# Antibody edits against a DUF7674 domain-containing protein

A helical arginine, flanked by acidic and hydrophobic side chains, marked the binding site on this DUF7674 domain-containing protein from Dyadobacter.

Target sequence: MITQFQIIGLLKHELPKMNGKAYFSEIPRAFSSIHASIYCLSDFTRKNLESKHFKTARKCFALAEKIYLDGDIMVQLLIERVFIDSLILEKTIKGKNHLETLIPPVLQKIYLTHQEQISPSHT

Starting antibody Fv: VH: EVKLVESGGGLVQPGGSLRLSCATSGFTDDVQFIAWVRQPPGKALEWLAFIIYSDKDETTDYSASVKGRFTISRDNSQSILYLQMNTLRAEDSATYYCARDKYRTLYLDYWGQGTLVTVSA VL: QVLMTQTPLSLPVSLGDQASISCRSSQSLGPGIGILILEWYLQKPGQSPKLLIYKALFRFSGVPDRFSGSGSGTDFTLKISRVEAEDLGVYYCFQSLAFLGTFGGGTKLEIK

The two are predicted to dock like this:
């Protein structure tokens, strides 16, 4: 089981070029380091999708899935509500297609479930 | 069918202790997310603490205003959460709410009616 | 801790007016992050708060379409296109990054 303390080390090791300056320079100390790390991973993934750096984006998705499968409950909720939901919201707001076939099977189920919650009318 | 009820409020002297209860029923999710929120009379809502738990995991955390004085605990058998409030101050006088999400959304769409705590010398 | 600043603190209106309430976070959340965890609540006198808007943009079930949310980054807005008597009360923005929530100071919507 990956704890929130181990996530930062994992991301630094596997994605050493992940640049959080746009996030970390503006993210206050009030946010937990794990919350900030998942936000940076989410932003890095979306930026690589936009730039068509699909090999890097696939690595980000594989890491997000590993973090989800091995994580404790707080880590799992962060992947669900930060990483996955940011992909849905960017599609909904900007109309961009995030190449849903790149999303690994476990995360794809979450994506489709949350997409129904966010996209359809809840009136 | 879904029920969220606070109880245990009352009058207490400064320095005293009080235990609030939040009874939940009708929620079927395997993960439970509950927050405690208070509102002093005529003032804004203040978020206090949360618990996230399942059969396997439990995580709590607290705002700086109550950390070290307030503790969330739970009755494993009855779906009741407690907020133990120690070293109470006049500033802790408020209506206390428990609130929760419905489907792992993490936004607070179910609120109890609140329970009043008055800390008075 | 992220501070949430609401303006105005009090908003007197006539029924049928448009109303606009602003919420600003003390710290940049980066592009789109605030949308993920920003909610708007209405608290009517003597009642518990009720969810109006989630993820900054989406109306909760049963919320009339005269309510709309917008914003990104650090700046968020709730608009009411035509205020009705049932809309009066105190509006709160709320963010819950890291599960450590923060309410804004509230905006009282009241009749002139």
């Amino acid at each position: 089981m990956i704890t929130q303390f181990q996530i930062i080390g994992l991301l630094k090791h596997e994605l050493p070029k992940m640049n959080g300056k746009a996030y970390f320079s503006e993210i206050p100390r009030a946010f937990s380091s794990i919350h900030a790390s998942i936000y940076c991973l989410s932003d890095f993934t979306r930026k690589n999708l936009e730039s068509k750096h699909f090999k890097t984006a696939r690595k980000c998705f594989a890491l997000a899935e590993k973090i989800y499968l091995d994580g404790d409950i707080m880590v799992q909720l962060l992947i669900e509500r930060v990483f996955i939901d940011s992909l849905i919201l960017e599609k909904t707001i900007k109309g961009k297609n995030h190449l849903e076939t790149l999303i690994p099977p476990v995360l794809q189920k979450i994506y489709l479930t949350h997409q129904e919650q966010i996209s359809p009318s809840h009136t | 069918e879904v029920k969220l009820v606070e109880s245990g409020g009352g009058l207490v002297q400064p320095g005293g202790s009080l235990r609030l209860s939040c009874a939940t029923s009708g929620f079927t999710d395997d993960v439970q997310f509950i927050a405690w929120v208070r509102q002093p009379p005529g003032k804004a809502l203040e978020w206090l603490a949360f618990i996230i738990y399942s059969d396997k995991d439990e995580t709590t955390d607290y705002s700086a205003s109550v950390k070290g004085r307030f503790t969330i605990s739970r009755d494993n058998s009855q779906s009741i959460l407690y907020l133990q409030m120690n070293t109470l101050r006049a500033e802790d006088s408020a209506t206390y709410y428990c609130a929760r999400d419905k489907y792992r959304t993490l936004y607070l769409d179910y609120w109890g009616q609140g329970t009043l705590v008055t800390v008075s010398a | 801790q992220v501070l949430m600043t609401q303006t105005p603190l009090s908003l007197p209106v006539s029924l049928g007016d448009q109303a606009s309430i602003s919420c600003r976070s003390s710290q940049s959340l980066g592009p789109g992050i605030g949308i993920l965890i920003l909610e708007w609540y209405l608290q009517k006198p003597g009642q518990s708060p009720k969810l109006l808007i989630y993820k900054a943009l989406f109306r909760f079930s049963g919320v009339p379409d005269r309510f709309s949310g917008s914003g990104s980054g650090t700046d968020f807005t709730l608009k009411i296109s035509r205020v009705e008597a049932e809309d009066l009360g105190v509006y709160y923005c709320f963010q819950s990054l890291a599960f450590l929530g923060t309410f804004g100071g509230g905006t009282k919507l009241e009749i002139k």

All structures were predicted, and each edit's effect was inferred from the modelled interface rather than measured. Heavy- and light-chain residues, numbered sequentially along each chain, carry the prefixes H: and L:, while target residues have none. Each variant was built on and compared with the baseline, the best design up to that point.

## L:Phe99Asn

L:Phe99 in CDR-L3 rested against Met74, Leu77 and Leu78. With asparagine there, predicted affinity decreased. The new residue made no stable contact and the binder shifted, suggesting that a polar amide suited this hydrophobic patch poorly.

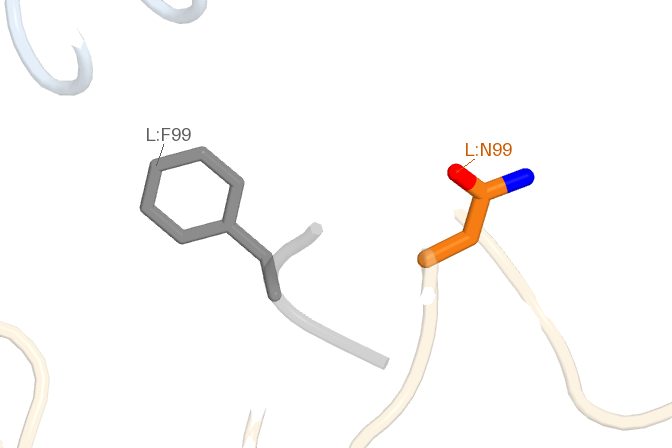
L:Phe99Asn, with the old binder overlaid on the new pose and no target residue near enough to draw (throughout, old side chains are gray, new ones orange and target residues blue). In every panel, a dashed line is a polar contact in that particular model; the text follows the consensus of the predictions, so the two can differ.

## H:Phe50Thr

H:Phe50 in CDR-H2 only grazed Met74. Threonine was predicted to be severely damaging. It made no lasting target contact, but so small a loss hardly explained the effect. A hydroxyl may have been unwelcome in these nonpolar surroundings.

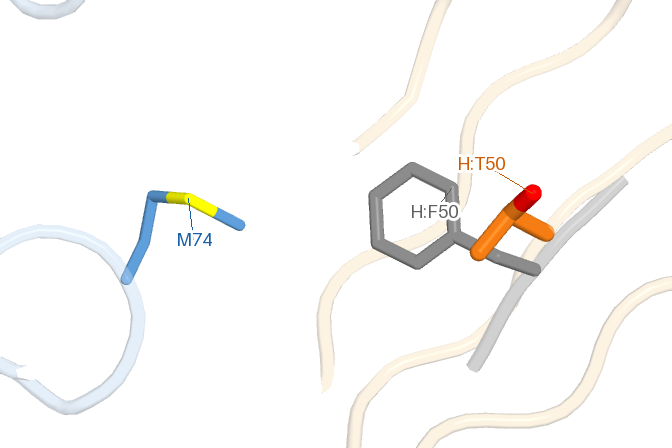
H:Phe50Thr beside Met74.

## L:Phe60His

L:Phe60 in CDR-L2 brushed His122, near the target's C-terminus. Histidine was predicted to be advantageous, and this variant became the baseline. L:His60 had no persistent target contact and L:Phe58 lost touch with Thr92, so the contacts left the gain unexplained.

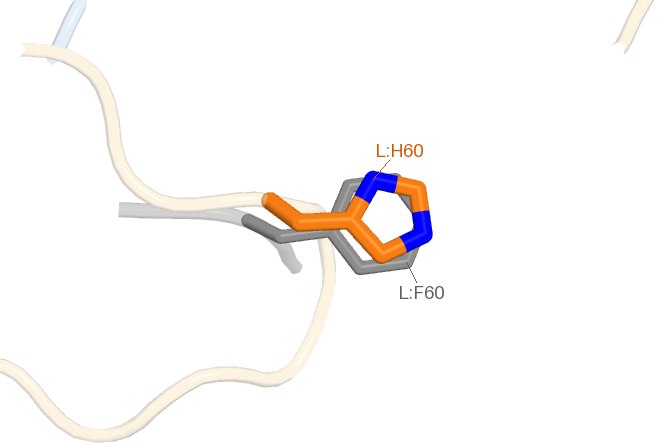
L:Phe60His, with no target residue within drawing range.

## L:Pro31Leu

L:Pro31 in CDR-L1 lay against Tyr39. Predicted affinity fell sharply with leucine. L:Leu31 still touched Tyr39 and added a backbone hydrogen bond to it, but the binder moved, separating L:Leu36 from Leu89 and loosening L:Ala98 from His35. Proline's rigidity may have held the loop in shape.

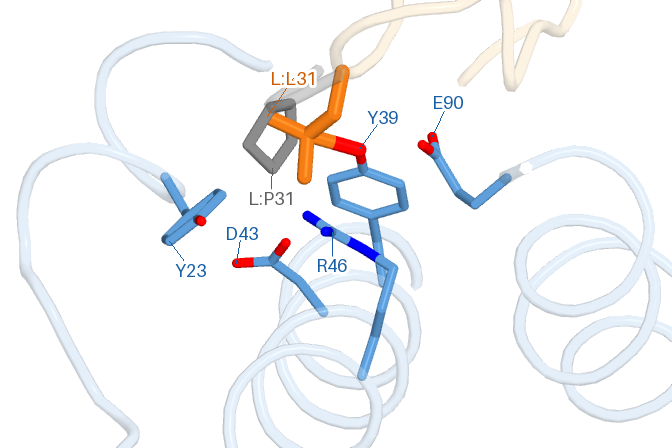
L:Pro31Leu among Tyr23, Tyr39, Asp43, Arg46 and Glu90.

## L:Ile35Thr

L:Ile35 in CDR-L1 made marginal contact with Leu89. Threonine left predicted affinity essentially unchanged and was not retained. It packed against Leu89, so a smaller branched side chain apparently sufficed.

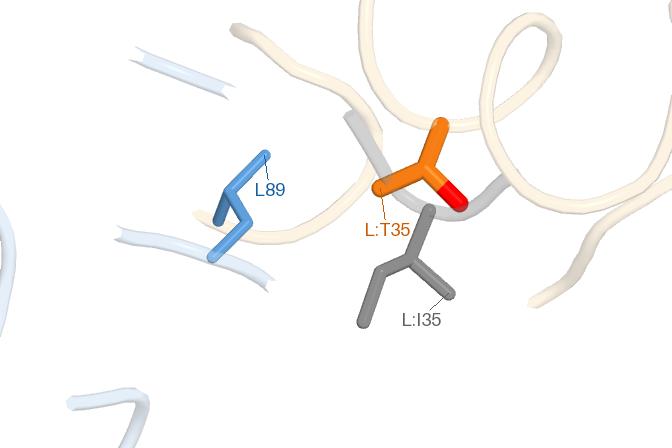
L:Ile35Thr next to Leu89.

## H:Arg104Tyr

H:Arg104 in CDR-H3 formed a salt bridge with Glu80, leaned on Leu77 and made a backbone hydrogen bond to Arg81. Tyrosine caused a large decrease in predicted affinity. Of those interactions, only the backbone bond survived. New packing elsewhere, on Ile93, Gln117 and Ile118, apparently could not replace the charge pair.

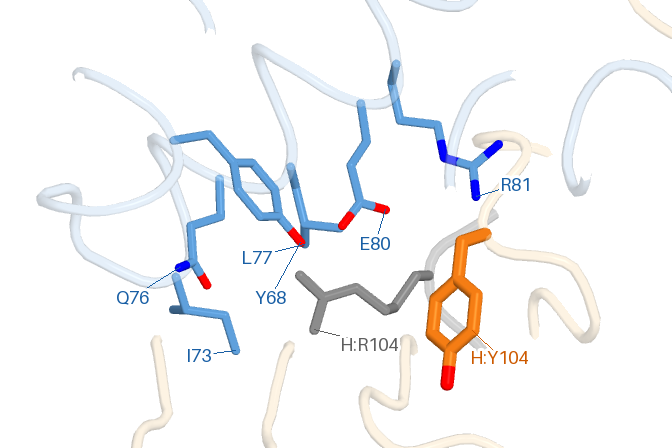
H:Arg104Tyr with Leu77, Glu80, Arg81 and neighbors.

## H:Leu106Tyr

H:Leu106 in CDR-H3 sat against Leu77 and Arg81. The edit was predicted to be damaging. Tyrosine kept both contacts and hydrogen-bonded to Glu80, but H:Arg104 lost its Leu77 packing and its bond to Arg81. The larger ring probably crowded its neighbor.

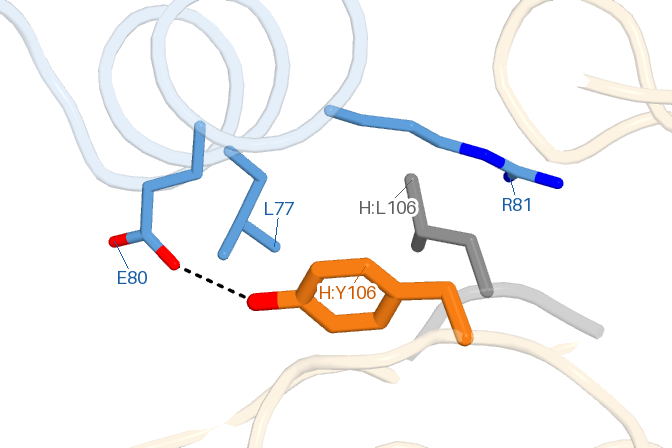
H:Leu106Tyr against Leu77, Glu80 and Arg81.

## H:Arg104Ser

Serine replaced the arginine that engaged Leu77, Glu80 and Arg81. Predicted affinity decreased, though less than with tyrosine. The backbone bond to Arg81 remained, while the binder shifted and L:Leu36 left Leu89. Loss of the salt bridge was again a likely cause.

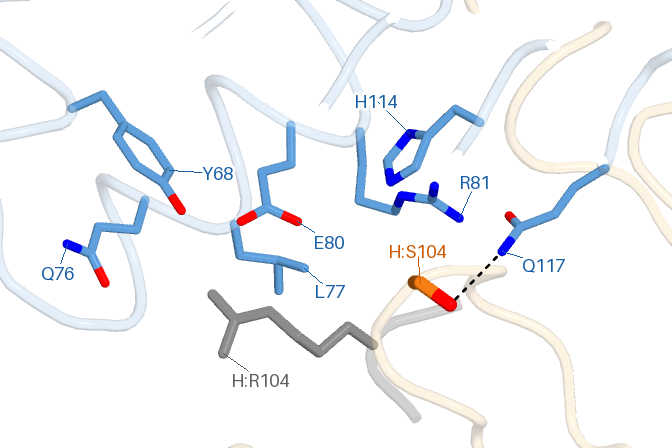
H:Arg104Ser near Leu77, Glu80, Arg81 and Gln117.

## H:Arg104Asp

This edit reversed the charge of the residue paired with Glu80. It was predicted to be highly damaging. Aspartate preserved the Leu77 packing and the backbone bond to Arg81, but placed a negative charge near Glu80, presumably turning attraction into repulsion.

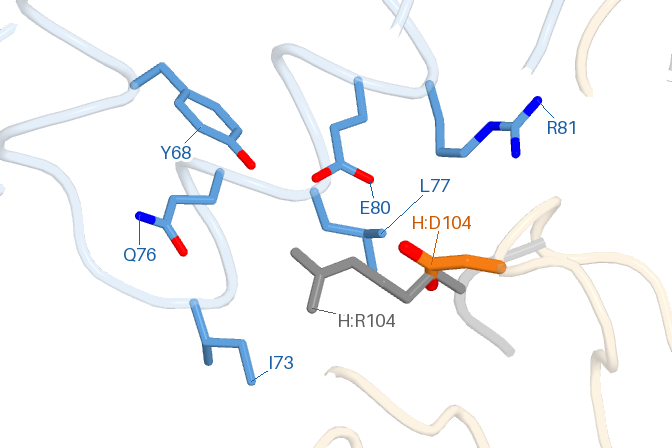
H:Arg104Asp with Leu77, Glu80 and Arg81 nearby.

## H:Arg104Leu

Leucine offered an aliphatic substitute for the arginine spanning Leu77, Glu80 and Arg81. Predicted affinity dropped steeply. H:Leu104 scarcely reached Arg81, the binder moved, and H:Leu106 lost Leu77. Hydrophobic bulk seemed unable to stand in for a positive charge.

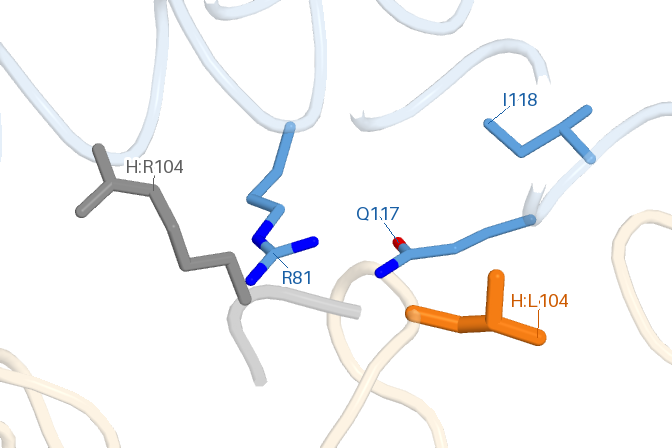
H:Arg104Leu near Arg81, Gln117 and Ile118, with the old binder overlaid on the new pose.

## H:Phe50Val

Valine replaced the phenylalanine that lightly touched Met74. The edit was predicted to be tolerated, and the baseline stood. Like the similarly shaped threonine, valine made no stable target contact. Their different outcomes suggested that nonpolar character mattered more than size, although the two were made on different baselines.

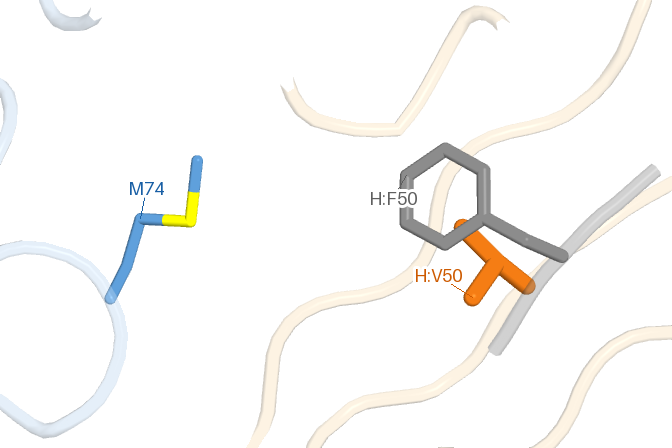
H:Phe50Val beside Met74.

## L:Phe99Leu

In this baseline, L:Phe99 contacted His35, Met74 and Leu78. Predicted affinity held steady with leucine, which was not carried forward. It kept no consistent target contact, so the earlier asparagine penalty may have reflected polarity more than loss of the ring.

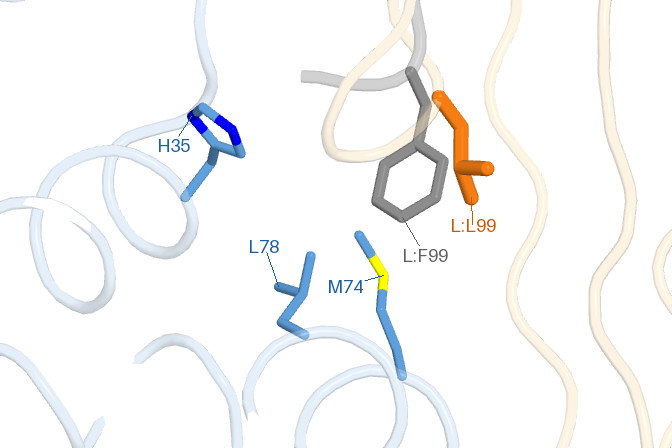
L:Phe99Leu with His35, Met74 and Leu78.

## L:Gly32Arg

L:Gly32 in CDR-L1 had no regular target contact. Arginine was predicted to be neutral, leaving the baseline in place. It packed against the like-charged Arg46. Elsewhere, L:Ser96 gained a hydrogen bond to Arg81 while H:Arg104 lost its own, so gains and losses may have cancelled.

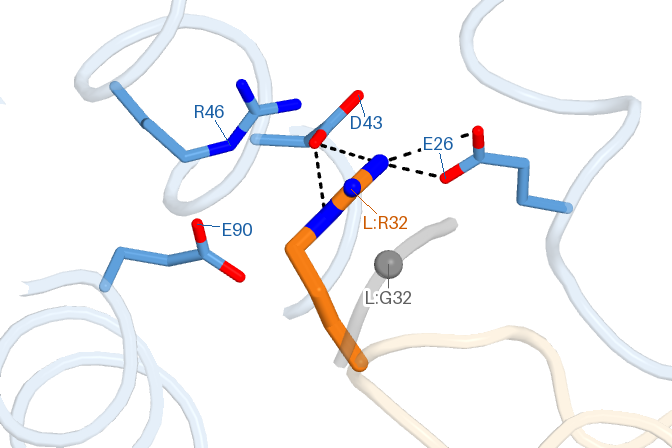
L:Gly32Arg among Glu26, Asp43, Arg46 and Glu90.

## L:Gly30Thr

L:Gly30 in CDR-L1 skimmed Tyr39. Threonine lowered predicted affinity. It found no stable partner, and L:Ala98 stopped packing on His35. A branched residue may have disfavored a loop conformation open to glycine.

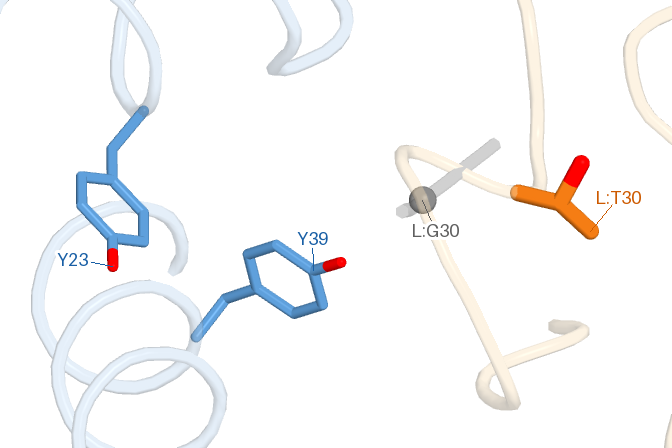
L:Gly30Thr near Tyr23 and Tyr39.

## L:Ala98Asn

L:Ala98 in CDR-L3 touched His35 and made a backbone hydrogen bond to it. Predicted affinity increased with asparagine, and the edit joined L:Phe60His in the baseline. L:Asn98 kept the backbone bond and added a hydrogen bond to Ser33, in a target loop. The binder shifted, bringing L:Leu97 onto His35 and H:Phe50 onto Met74. Both the polar pairing and the new fit may have contributed.

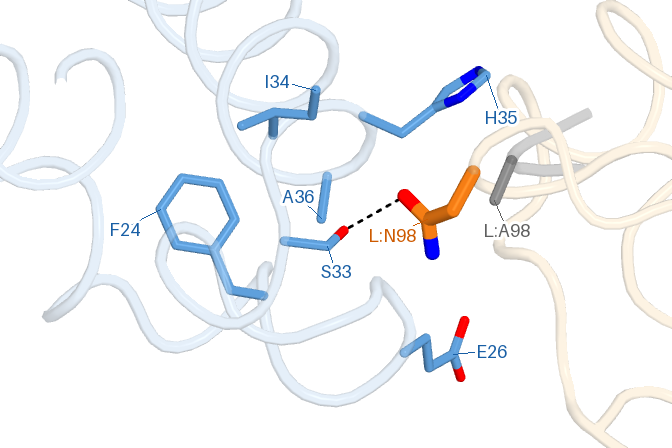
L:Ala98Asn with Ser33, Ile34, His35 and surrounding residues.

## H:Asp57Glu

H:Asp57 in CDR-H2 contacted Asp72 and Ile73 and hydrogen-bonded to the Ile73 backbone. Glutamate was predicted to be tolerated but was not adopted. It kept these interactions and reached Met1, a gain perhaps offset by its charge lying close to Asp72.

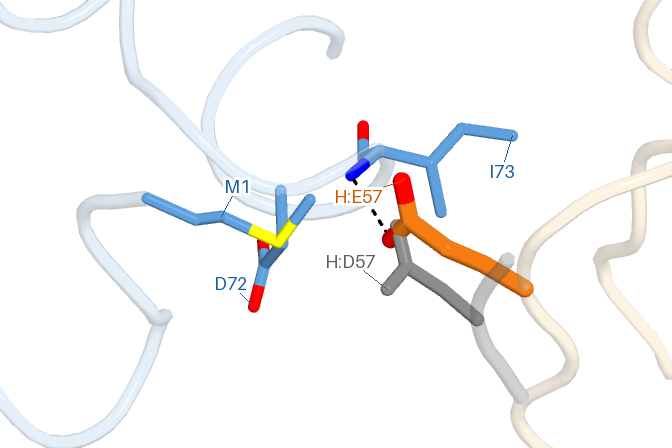
H:Asp57Glu beside Met1, Asp72 and Ile73.

## L:Ile33Ser

L:Ile33 in CDR-L1 lay on Tyr39. Serine was predicted to be damaging. The binder shifted, L:Ser33 and the L:Gly34 backbone hydrogen-bonded to Glu90, and L:Pro31 met Tyr39. Those additions apparently did not repay the lost isoleucine packing.

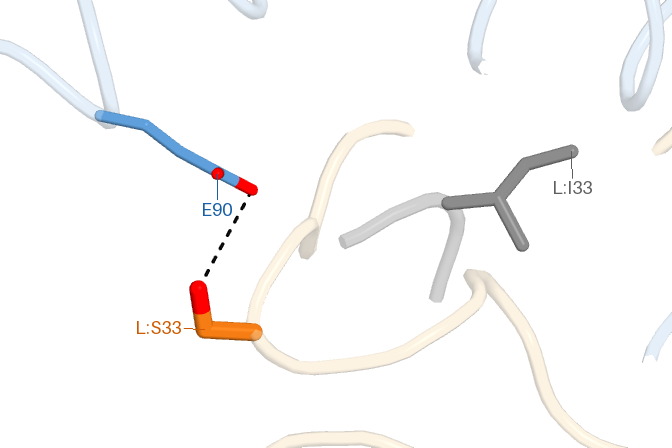
L:Ile33Ser near Glu90, with the old binder overlaid on the new pose.

## The best design and the target's preferences

The best design, L:Phe60His/L:Ala98Asn, had a confidently modelled interface and higher predicted affinity than the starting antibody.

Final sequence: VH: EVKLVESGGGLVQPGGSLRLSCATSGFTDDVQFIAWVRQPPGKALEWLAFIIYSDKDETTDYSASVKGRFTISRDNSQSILYLQMNTLRAEDSATYYCARDKYRTLYLDYWGQGTLVTVSA VL: QVLMTQTPLSLPVSLGDQASISCRSSQSLGPGIGILILEWYLQKPGQSPKLLIYKALFRHSGVPDRFSGSGSGTDFTLKISRVEAEDLGVYYCFQSLNFLGTFGGGTKLEIK

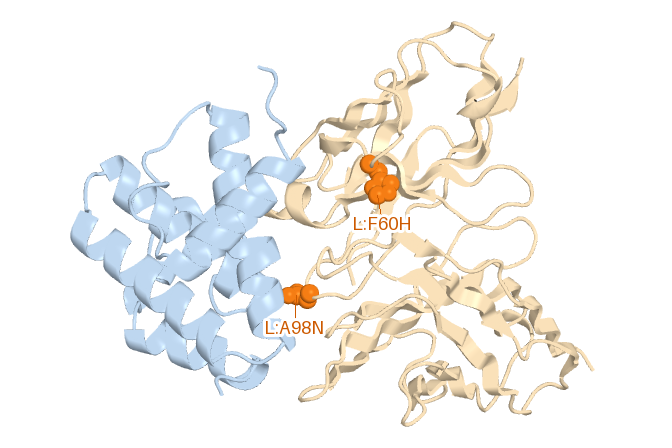
The final complex, with the target pale blue, the binder pale orange and the edited side chains as orange spheres.

The predictions favored arginine at H:104 opposite Glu80, with a compact leucine at H:106 against Leu77 and Arg81. Around this center, they favored nonpolar side chains at H:50 and L:99, near Met74 and Leu78, although neither had to be aromatic. At Tyr39 they preferred L:Ile33, with L:Gly30 and L:Pro31 likely shaping its loop. Asparagine at L:98 suited the polar Ser33 and His35, and either acidic residue at H:57 bonded to the Ile73 backbone. Histidine was favored at L:60 for reasons that remained unclear.

Other parts of the modelled interface were never edited. H:Val31 and H:Ile52 covered Ile73, L:Leu36 and L:Phe58 packed on Leu89, and L:Lys55 formed a salt bridge with Asp85.

The predictions disfavored removing or reversing the charge facing Glu80, crowding it with an aromatic neighbor, putting polar residues beside the Met74 patch, and replacing L:Gly30 or L:Pro31 with bulkier residues. Extra hydrogen bonds did not raise predicted affinity when they came at the expense of existing packing.